# Reshaping a nanobody against a Paracoccaceae DNA-binding protein

The surface covered by this nanobody consisted of an extended loop, neighbouring helices and parts of two strands on a DNA-binding protein from Paracoccaceae. The target sequence may represent just one domain of that protein.

Target sequence: MLLNLDEVLDHFAVQSVEGLRHDDLRKRLHVNSSTISLLLRTGIIASKRVRGPRTRYPQSRVSPQELDRFLARYLPLGLMAHALGTQAKHVAARLDKAEVWPIRLPEHCSKIYLHEEAAPIIAI

Starting nanobody: EVQLVESGGGLVQAGGSLRLSCAASGRTSGIYAMGWFRQAPGKERTFVARIGLRKGITYYADSVKGRFTISRDNAKNTVYLQMNSLKPEDTAIYYCAARDPGATLGRPYYWGQGTQVTVSS

Folding the sequences together gives this model.
């Protein structure tokens, strides 16, 4: 009986390198790559640089607990729209009508709101 | 760069009223919302009320709805909190807060020094 080497390596890699990658964050938060890079670079989302079994270069990893901490303070526009099953422009218009505006980020970044300001308006 | 000065706190009997004021000075042209938070002894600071400075849209914590009214005087860069039907549970230091559009990640508010409100039985 022969062990599947690829399955063993993938199992070991999963156990050795845990946490959310850049692409995982982008998909979960519904923001663009530039925004994820900014959040990681500024330390707003705390991360660890780890070397995975499949790559020789360190990569950023974010724990689920750190992601929860971020979402306790911030709500990305795209995430709110996804949660409500509607378009980002409609959520933004509702927030603007309530005089709730995003935090200042570079123009090409996705819009992010303060949780305490946005959540009461959109009932999340 | 923005300074907030609260006034109007004091001691009042339950059922009474107080009016807090918060005057903003300095670089105020960018401030788009002001509000009030409060902190009871041994507890975390909690939201009370806010008002948008362009449209006047107000929002209140559930615990103060119907009793407190936030208002503004844009000509004076001043926000008021009218507190009616005060209860001992309203006893706290009341802090004025201002949100400007240039606020960055990590520090979204300017804060005042606080004014004490004490409601006796």
């Amino acid at each position: 009986m022969l062990l599947n080497l690829d399955e063993v390596l993938d199992h070991f890699a999963v156990q050795s390198v845990e946490g959310l990658r850049h692409d995982d964050l982008r998909k979960r938060l519904h923001v663009n790559s530039s925004t994820i890079s900014l959040l990681l670079r500024t330390g707003i989302i705390a991360s660890k640089r780890v070397r995975g079994p499949r790559t020789r270069y360190p990569q950023s990893r974010v724990s689920p607990q750190e992601l929860d901490r971020f979402l306790a303070r911030y709500l990305p526009l795209g995430l709110m729209a996804h949660a409500l099953g509607t378009q980002a422009k409609h959520v933004a218009a509702r927030l603007d009508k309530a005089e709730v505006w995003p935090i200042r980020l570079p123009e090409h970044c996705s819009k992010i709101y303060l949780h305490e300001e946005a959540a009461p308006i959109i009932a999340i | 760069e923005v300074q907030l000065v609260e006034s109007g706190g004091g001691l009042v009997q339950a059922g009474g009223s107080l009016r807090l004021s918060c005057a903003a000075s300095g670089r105020t042209s960018g401030i788009y919302a002001m509000g009030w938070f409060r902190q009871a002894p041994g507890k975390e600071r909690t939201f009370v009320a806010r008002i948008g400075l362009r449209k006047g849209i107000t929002y209140y914590a559930d615990s103060v709805k119907g009793r407190f009214t936030i208002s503004r005087d844009n000509a004076k860069n001043t926000v008021y909190l009218q507190m009616n039907s005060l209860k001992p549970e309203d006893t706290a230091i009341y802090y004025c807060a201002a949100r400007d559009p240039g606020a960055t990640l990590g520090r979204p508010y300017y804060w005042g020094q606080g004014t004490q409100v004490t409601v006796s039985s």

Numbering runs sequentially along each chain, without an antibody numbering scheme. Every structure here, and every gain, loss or neutral effect, was computed rather than measured.

At the start, the binder's CDR2 made backbone hydrogen bonds to target E99, and CDR1 rested against target W101. CDR3 reached a hydrophobic patch around target Y74, I103 and L114, along with target E116 and E117. Each trial made replacements in the working design, the best one so far, and was compared with it.

## 1. Binder positions 55 and 103

Together, K55->D in CDR2 and A103->E in CDR3 were strongly disfavored by the calculation and were discarded. K55 had lain against target E99 and made a backbone hydrogen bond to it, while A103 only grazed the target. The variant could not be placed reliably. Aspartate may have been repelled by target D96 and E99, although the two replacements were not separated.

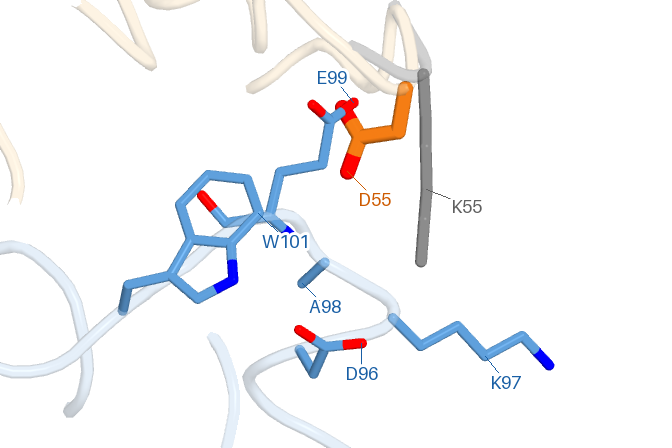
K55->D near target D96, E99 and W101, overlaid on the earlier pose, with the old side chain gray, the new one orange and target residues blue. Each close-up shows one of several predicted models, with close polar atoms joined by dashes; the text follows the consensus of the predictions, so the two can differ.

## 2. Binder position 109

Y109->L in CDR3 was expected to reduce affinity and was not kept. The tyrosine had touched target L114 and hydrogen-bonded to target E116 and E117. With leucine, the binding pose became uncertain, plausibly because a hydrocarbon side chain offers these carboxylates no hydrogen bond donor.

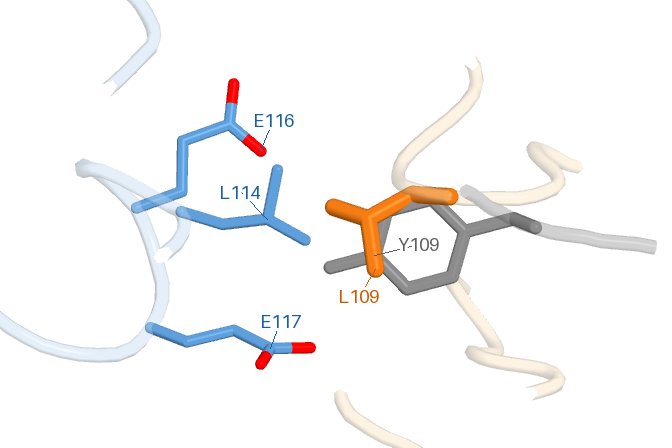
Y109->L beside target L114, E116 and E117.

## 3. Binder positions 56 and 102

With G56->W in CDR2 and G102->R in CDR3, the nanobody was less likely to bind, by the model. G56 had made a backbone hydrogen bond to target E99, and G102 had brushed target R104. No dependable pose emerged, and both replacements were dropped. Placing one arginine near another may have been costly, but the tryptophan could also have been responsible.

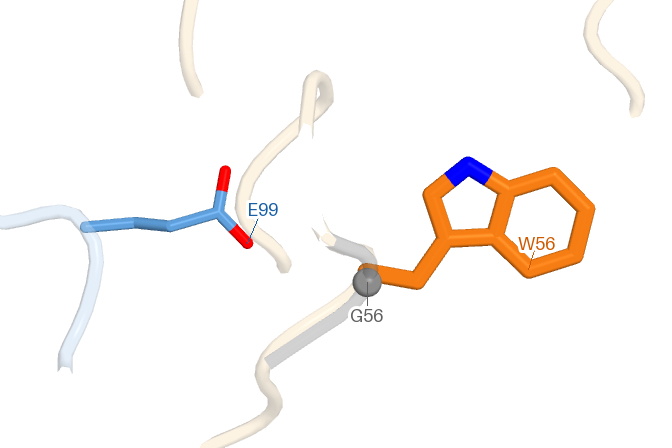
G56->W next to target E99.

## 4. Binder position 59

Y59->L in CDR2 was predicted to be harmless, though no improvement. Tyrosine had rested on target P120, whereas leucine leaned on target E117. One packing contact apparently substituted for another, and the working design kept its tyrosine.

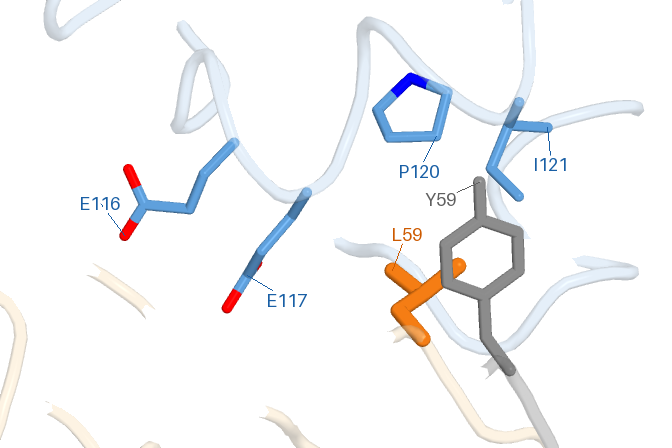
Y59->L among target E116, E117, P120 and I121.

## 5. Binder positions 52 and 109

Predicted affinity decreased sharply with G52->S in CDR2 and Y109->L in CDR3. The pose was unresolved, and neither was retained. Leucine again removed the donor facing target E116 and E117. Since the loss exceeded that in trial 2, serine probably added a penalty, which the glycine's faint contact with target E99 did not explain.

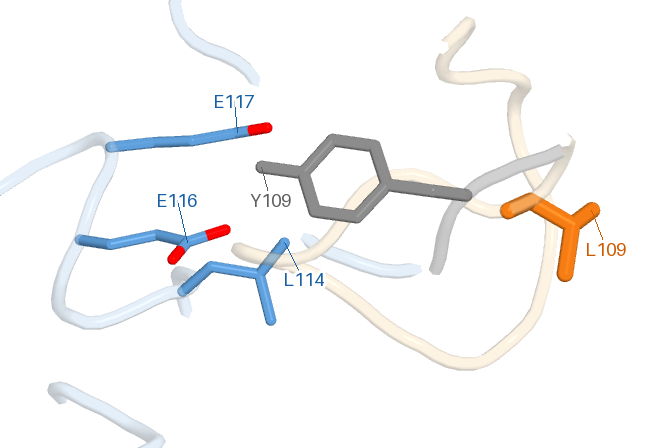
Y109->L overlaid on the earlier pose, near target L114, E116 and E117.

## 6. Binder positions 32 and 56

Y32->V in CDR1 and G56->Y in CDR2 left predicted affinity about unchanged. Valine still touched target W101, and the new tyrosine preserved the backbone hydrogen bond to target E99. Binder Y59 moved from target P120 to I121 and hydrogen-bonded to the backbone of target A98. The pair was not adopted, but it showed that position 56 could accommodate a ring in this setting.

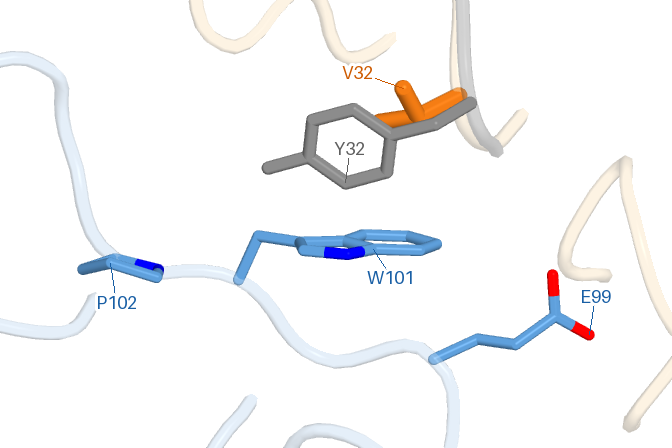
Y32->V near target E99, W101 and P102.

## 7. Binder positions 57 and 109

The combination of I57->V in CDR2 and Y109->D in CDR3 was predicted to be harmful and was set aside. I57 had packed against target A98 and E99, and Y109 had hydrogen-bonded to target E116 and E117. The variant lacked a trustworthy pose. Repulsion between aspartate and those glutamates seemed the likelier cause.

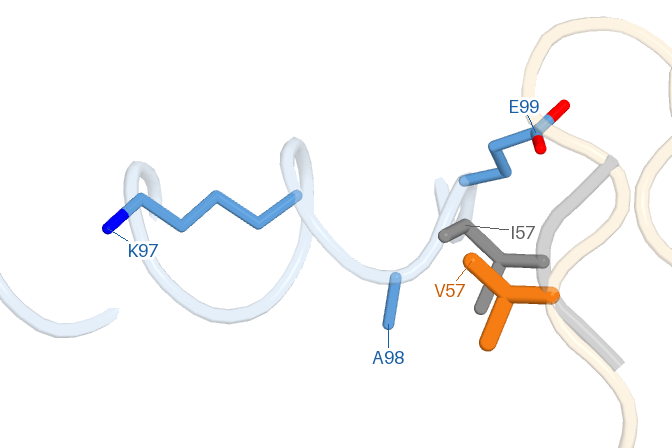
I57->V beside target K97, A98 and E99.

## 8. Binder position 57

On its own, I57->V was favored by the calculation and entered the working design. Valine kept both the packing and the backbone hydrogen bond with target E99, and binder Y59 gained contact with target I121. The shorter side chain may have let CDR2 settle more comfortably. This result also pointed to the aspartate as the problem in trial 7.

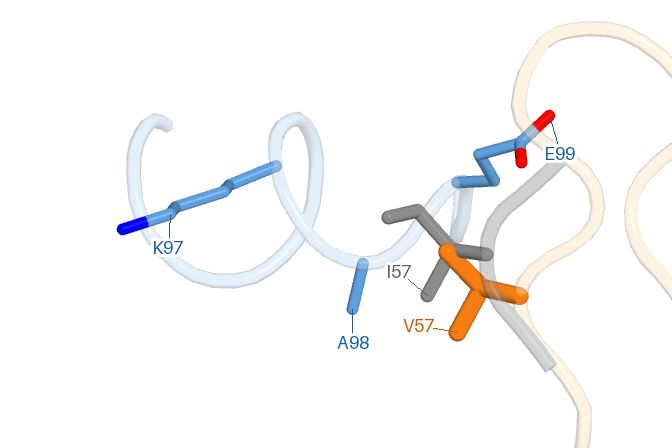
I57->V with target K97, A98 and E99.

## 9. Binder positions 54 and 57

R54->Y and V57->R, both in CDR2, made the nanobody much less likely to bind, by the model, and were rejected. Both original residues had made backbone hydrogen bonds to target E99, and R54 had also touched target W101. No convincing pose remained. A long arginine may have crowded position 57, though losing the positive charge at 54 could also have mattered.

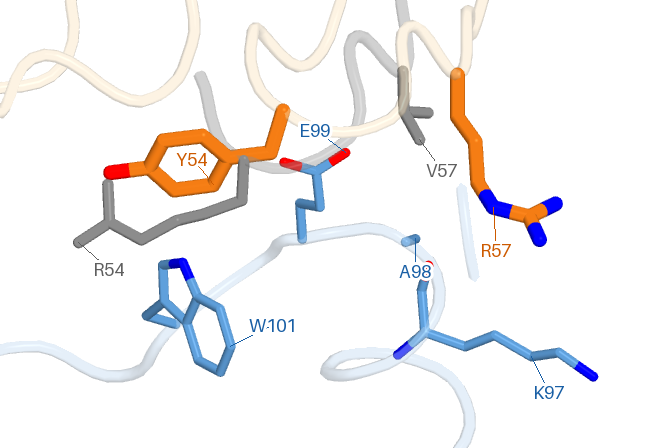
V57->R and R54->Y near target K97, A98, E99 and W101.

## 10. Binder positions 32 and 55

Predicted affinity increased with Y32->F in CDR1 and K55->R in CDR2, and both were carried forward. Phenylalanine stayed against target W101. Arginine kept lysine's contacts with target E99, adding a salt bridge to target D96 and hydrogen bonds to the backbone of target D96 and K97. Its guanidinium group, which can donate in several directions, plausibly outweighed some lost packing on target Y74 and E116, though neither replacement was tested alone.

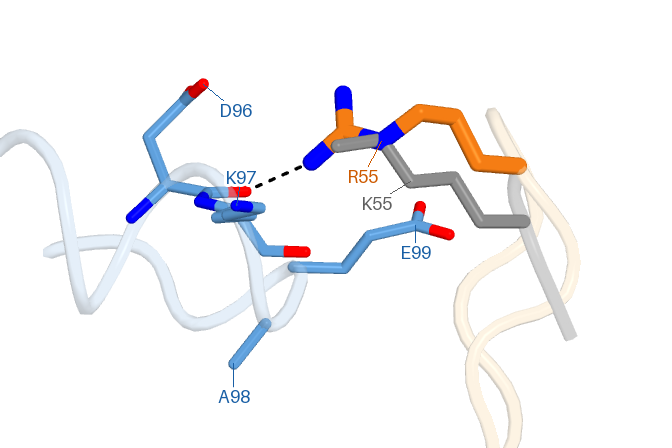
K55->R alongside target D96, K97, A98 and E99.

## 11. Binder positions 52 and 105

G52->V in CDR2 with L105->Y in CDR3 was expected to reduce affinity greatly, so the working design stood. Binder L105 had nestled among target L38, T42, I44, I103 and L105, while G52 had hardly reached target E99. The variant's placement was uncertain. Tyrosine may have been too large or polar for that patch, and position 52 may have had little room for any side chain.

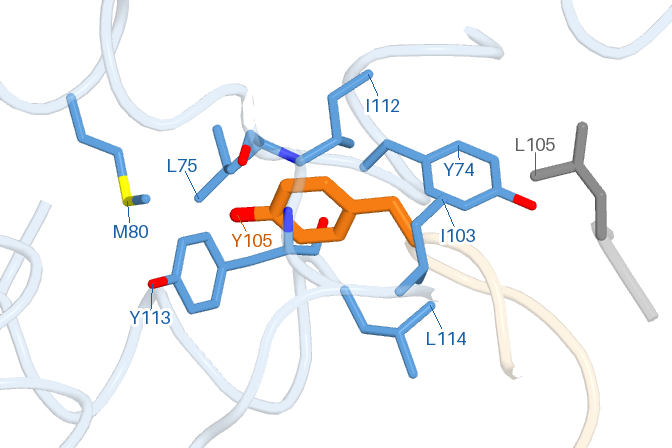
L105->Y overlaid on the earlier pose, near target Y74, I103 and L114.

## 12. Binder positions 55 and 59

The calculation heavily disfavored R55->N with Y59->M, both in CDR2. It gave no reliable pose, and the pair was dropped. Y59 had touched target P120, but leucine had been tolerated there, so suspicion fell mainly on position 55. Short, neutral asparagine could not reproduce arginine's salt bridge to target D96.

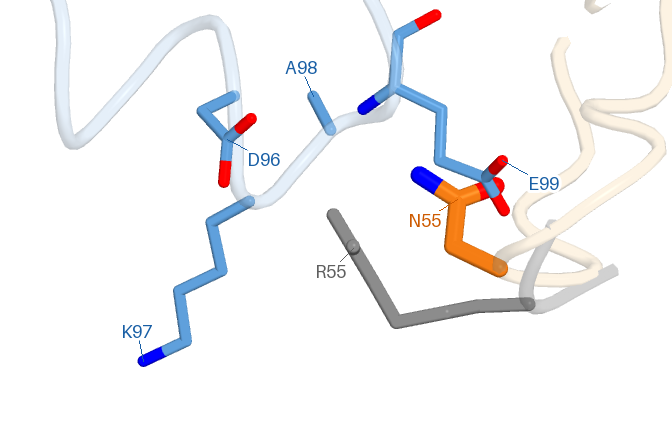
R55->N overlaid on the earlier pose, beside target D96, K97, A98 and E99.

## 13. Binder position 57

V57->P in CDR2 decreased predicted affinity and was not kept. Proline packed against target A98 and E99 as valine had, but the backbone hydrogen bonds from binder positions 56 and 57 to E99 disappeared. Proline lacks an amide hydrogen and restricts the backbone, which probably disturbed this pairing. New contacts from binder F37, R50 and L53 apparently did not compensate.

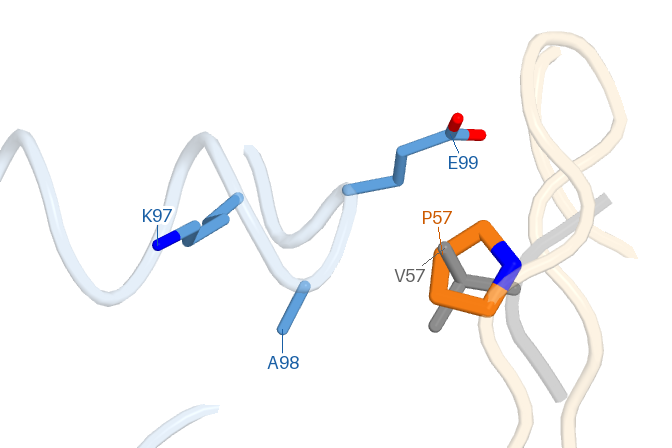
V57->P against target K97, A98 and E99.

## 14. Binder positions 54 and 108

R54->K in CDR2 and P108->E in CDR3 were predicted to be helpful and joined the working design. Lysine preserved the backbone hydrogen bond to target E99. Where proline had packed only on target L114, glutamate also lay against target Y74 and I103, hydrogen-bonded to Y74 and formed a salt bridge with target R73. These additions made glutamate the likelier contributor, although it was not tested alone.

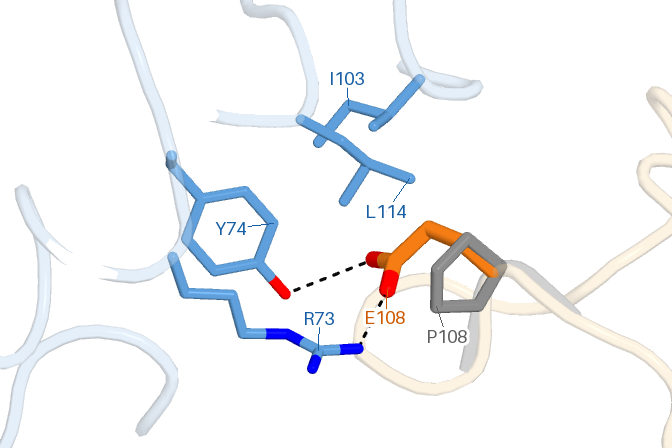
P108->E among target R73, Y74, I103 and L114.

## 15. Binder positions 103 and 109

A103->L and Y109->R, both in CDR3, were expected to enhance affinity and were retained. Leucine, like alanine, only skimmed target R104. Arginine gave up tyrosine's packing on target L114 but formed salt bridges with target E116 and E117, a charge match that probably contributed to the pair's gain. Nearby, binder T104 gained a hydrogen bond to the backbone of target R104, and binder L105 exchanged contact with target T42 for Y74.

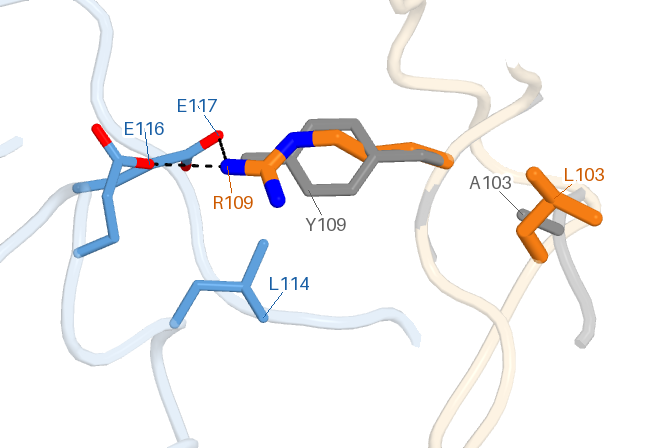
Y109->R and A103->L, with target L114, E116 and E117.

## 16. Binder positions 106 and 108

With G106->Q and E108->P in CDR3, predicted affinity decreased steeply, and both were discarded. G106 had made backbone hydrogen bonds to target R73 and Y74, and E108 had engaged the same residues. Neither new residue held a stable contact, and the nanobody shifted, losing framework packing on target E116 while making new contacts elsewhere. Earlier designs had held their pose with proline at 108, so losing glycine's small size or flexibility may have added to the cost of removing the salt bridge.

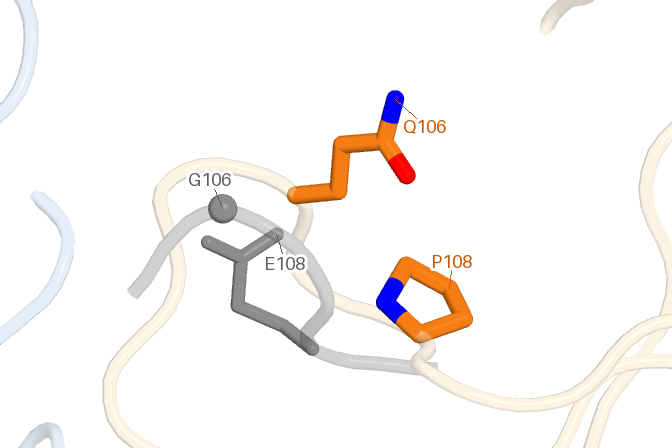
E108->P and G106->Q, with the old binder overlaid on the new pose and no target residue close enough to be drawn.

## The resulting design

The best design overall came from trial 15 and carried Y32->F, R54->K, K55->R, I57->V, A103->L, P108->E and Y109->R. By the model, it was far more likely to bind than the starting nanobody, and its interface was predicted with confidence.

Final nanobody: EVQLVESGGGLVQAGGSLRLSCAASGRTSGIFAMGWFRQAPGKERTFVARIGLKRGVTYYADSVKGRFTISRDNAKNTVYLQMNSLKPEDTAIYYCAARDPGLTLGRERYWGQGTQVTVSS

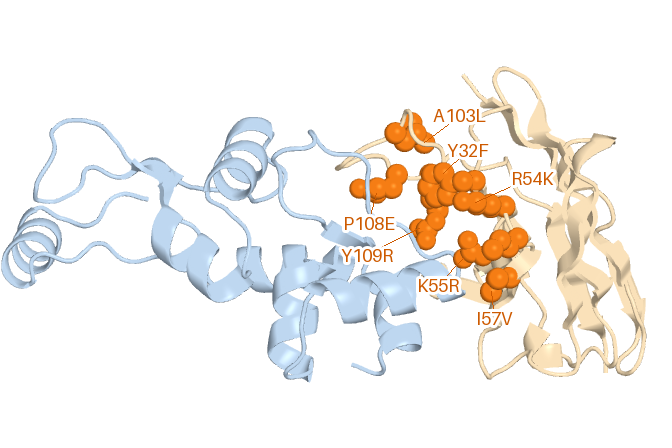
The whole final complex, with the target pale blue, the binder pale orange and side chains that differ from the start as orange spheres.

## What this target wants from a binder

The predictions favored a CDR2 whose backbone at positions 54 to 57 hydrogen-bonded to target E99, with compact valine at 57 and arginine at 55 reaching toward target D96. In CDR3, they favored glutamate at 108 facing target R73 and Y74, and arginine at 109 facing target E116 and E117, an acidic pair also engaged by binder R50 and R99. The best design kept leucine at 105 in the hydrophobic patch and glycine at 106 against target R73 and Y74. Positions 32 and 59 supplied packing and tolerated smaller hydrophobic residues.

The calculation argued against proline at 57 and leucine at 109. With less certainty, because these changes came in pairs, it also discouraged aspartate at 55 or 109, asparagine at 55, arginine at 57, tyrosine at 54 or 105, and replacing the glycines at 52 and 106.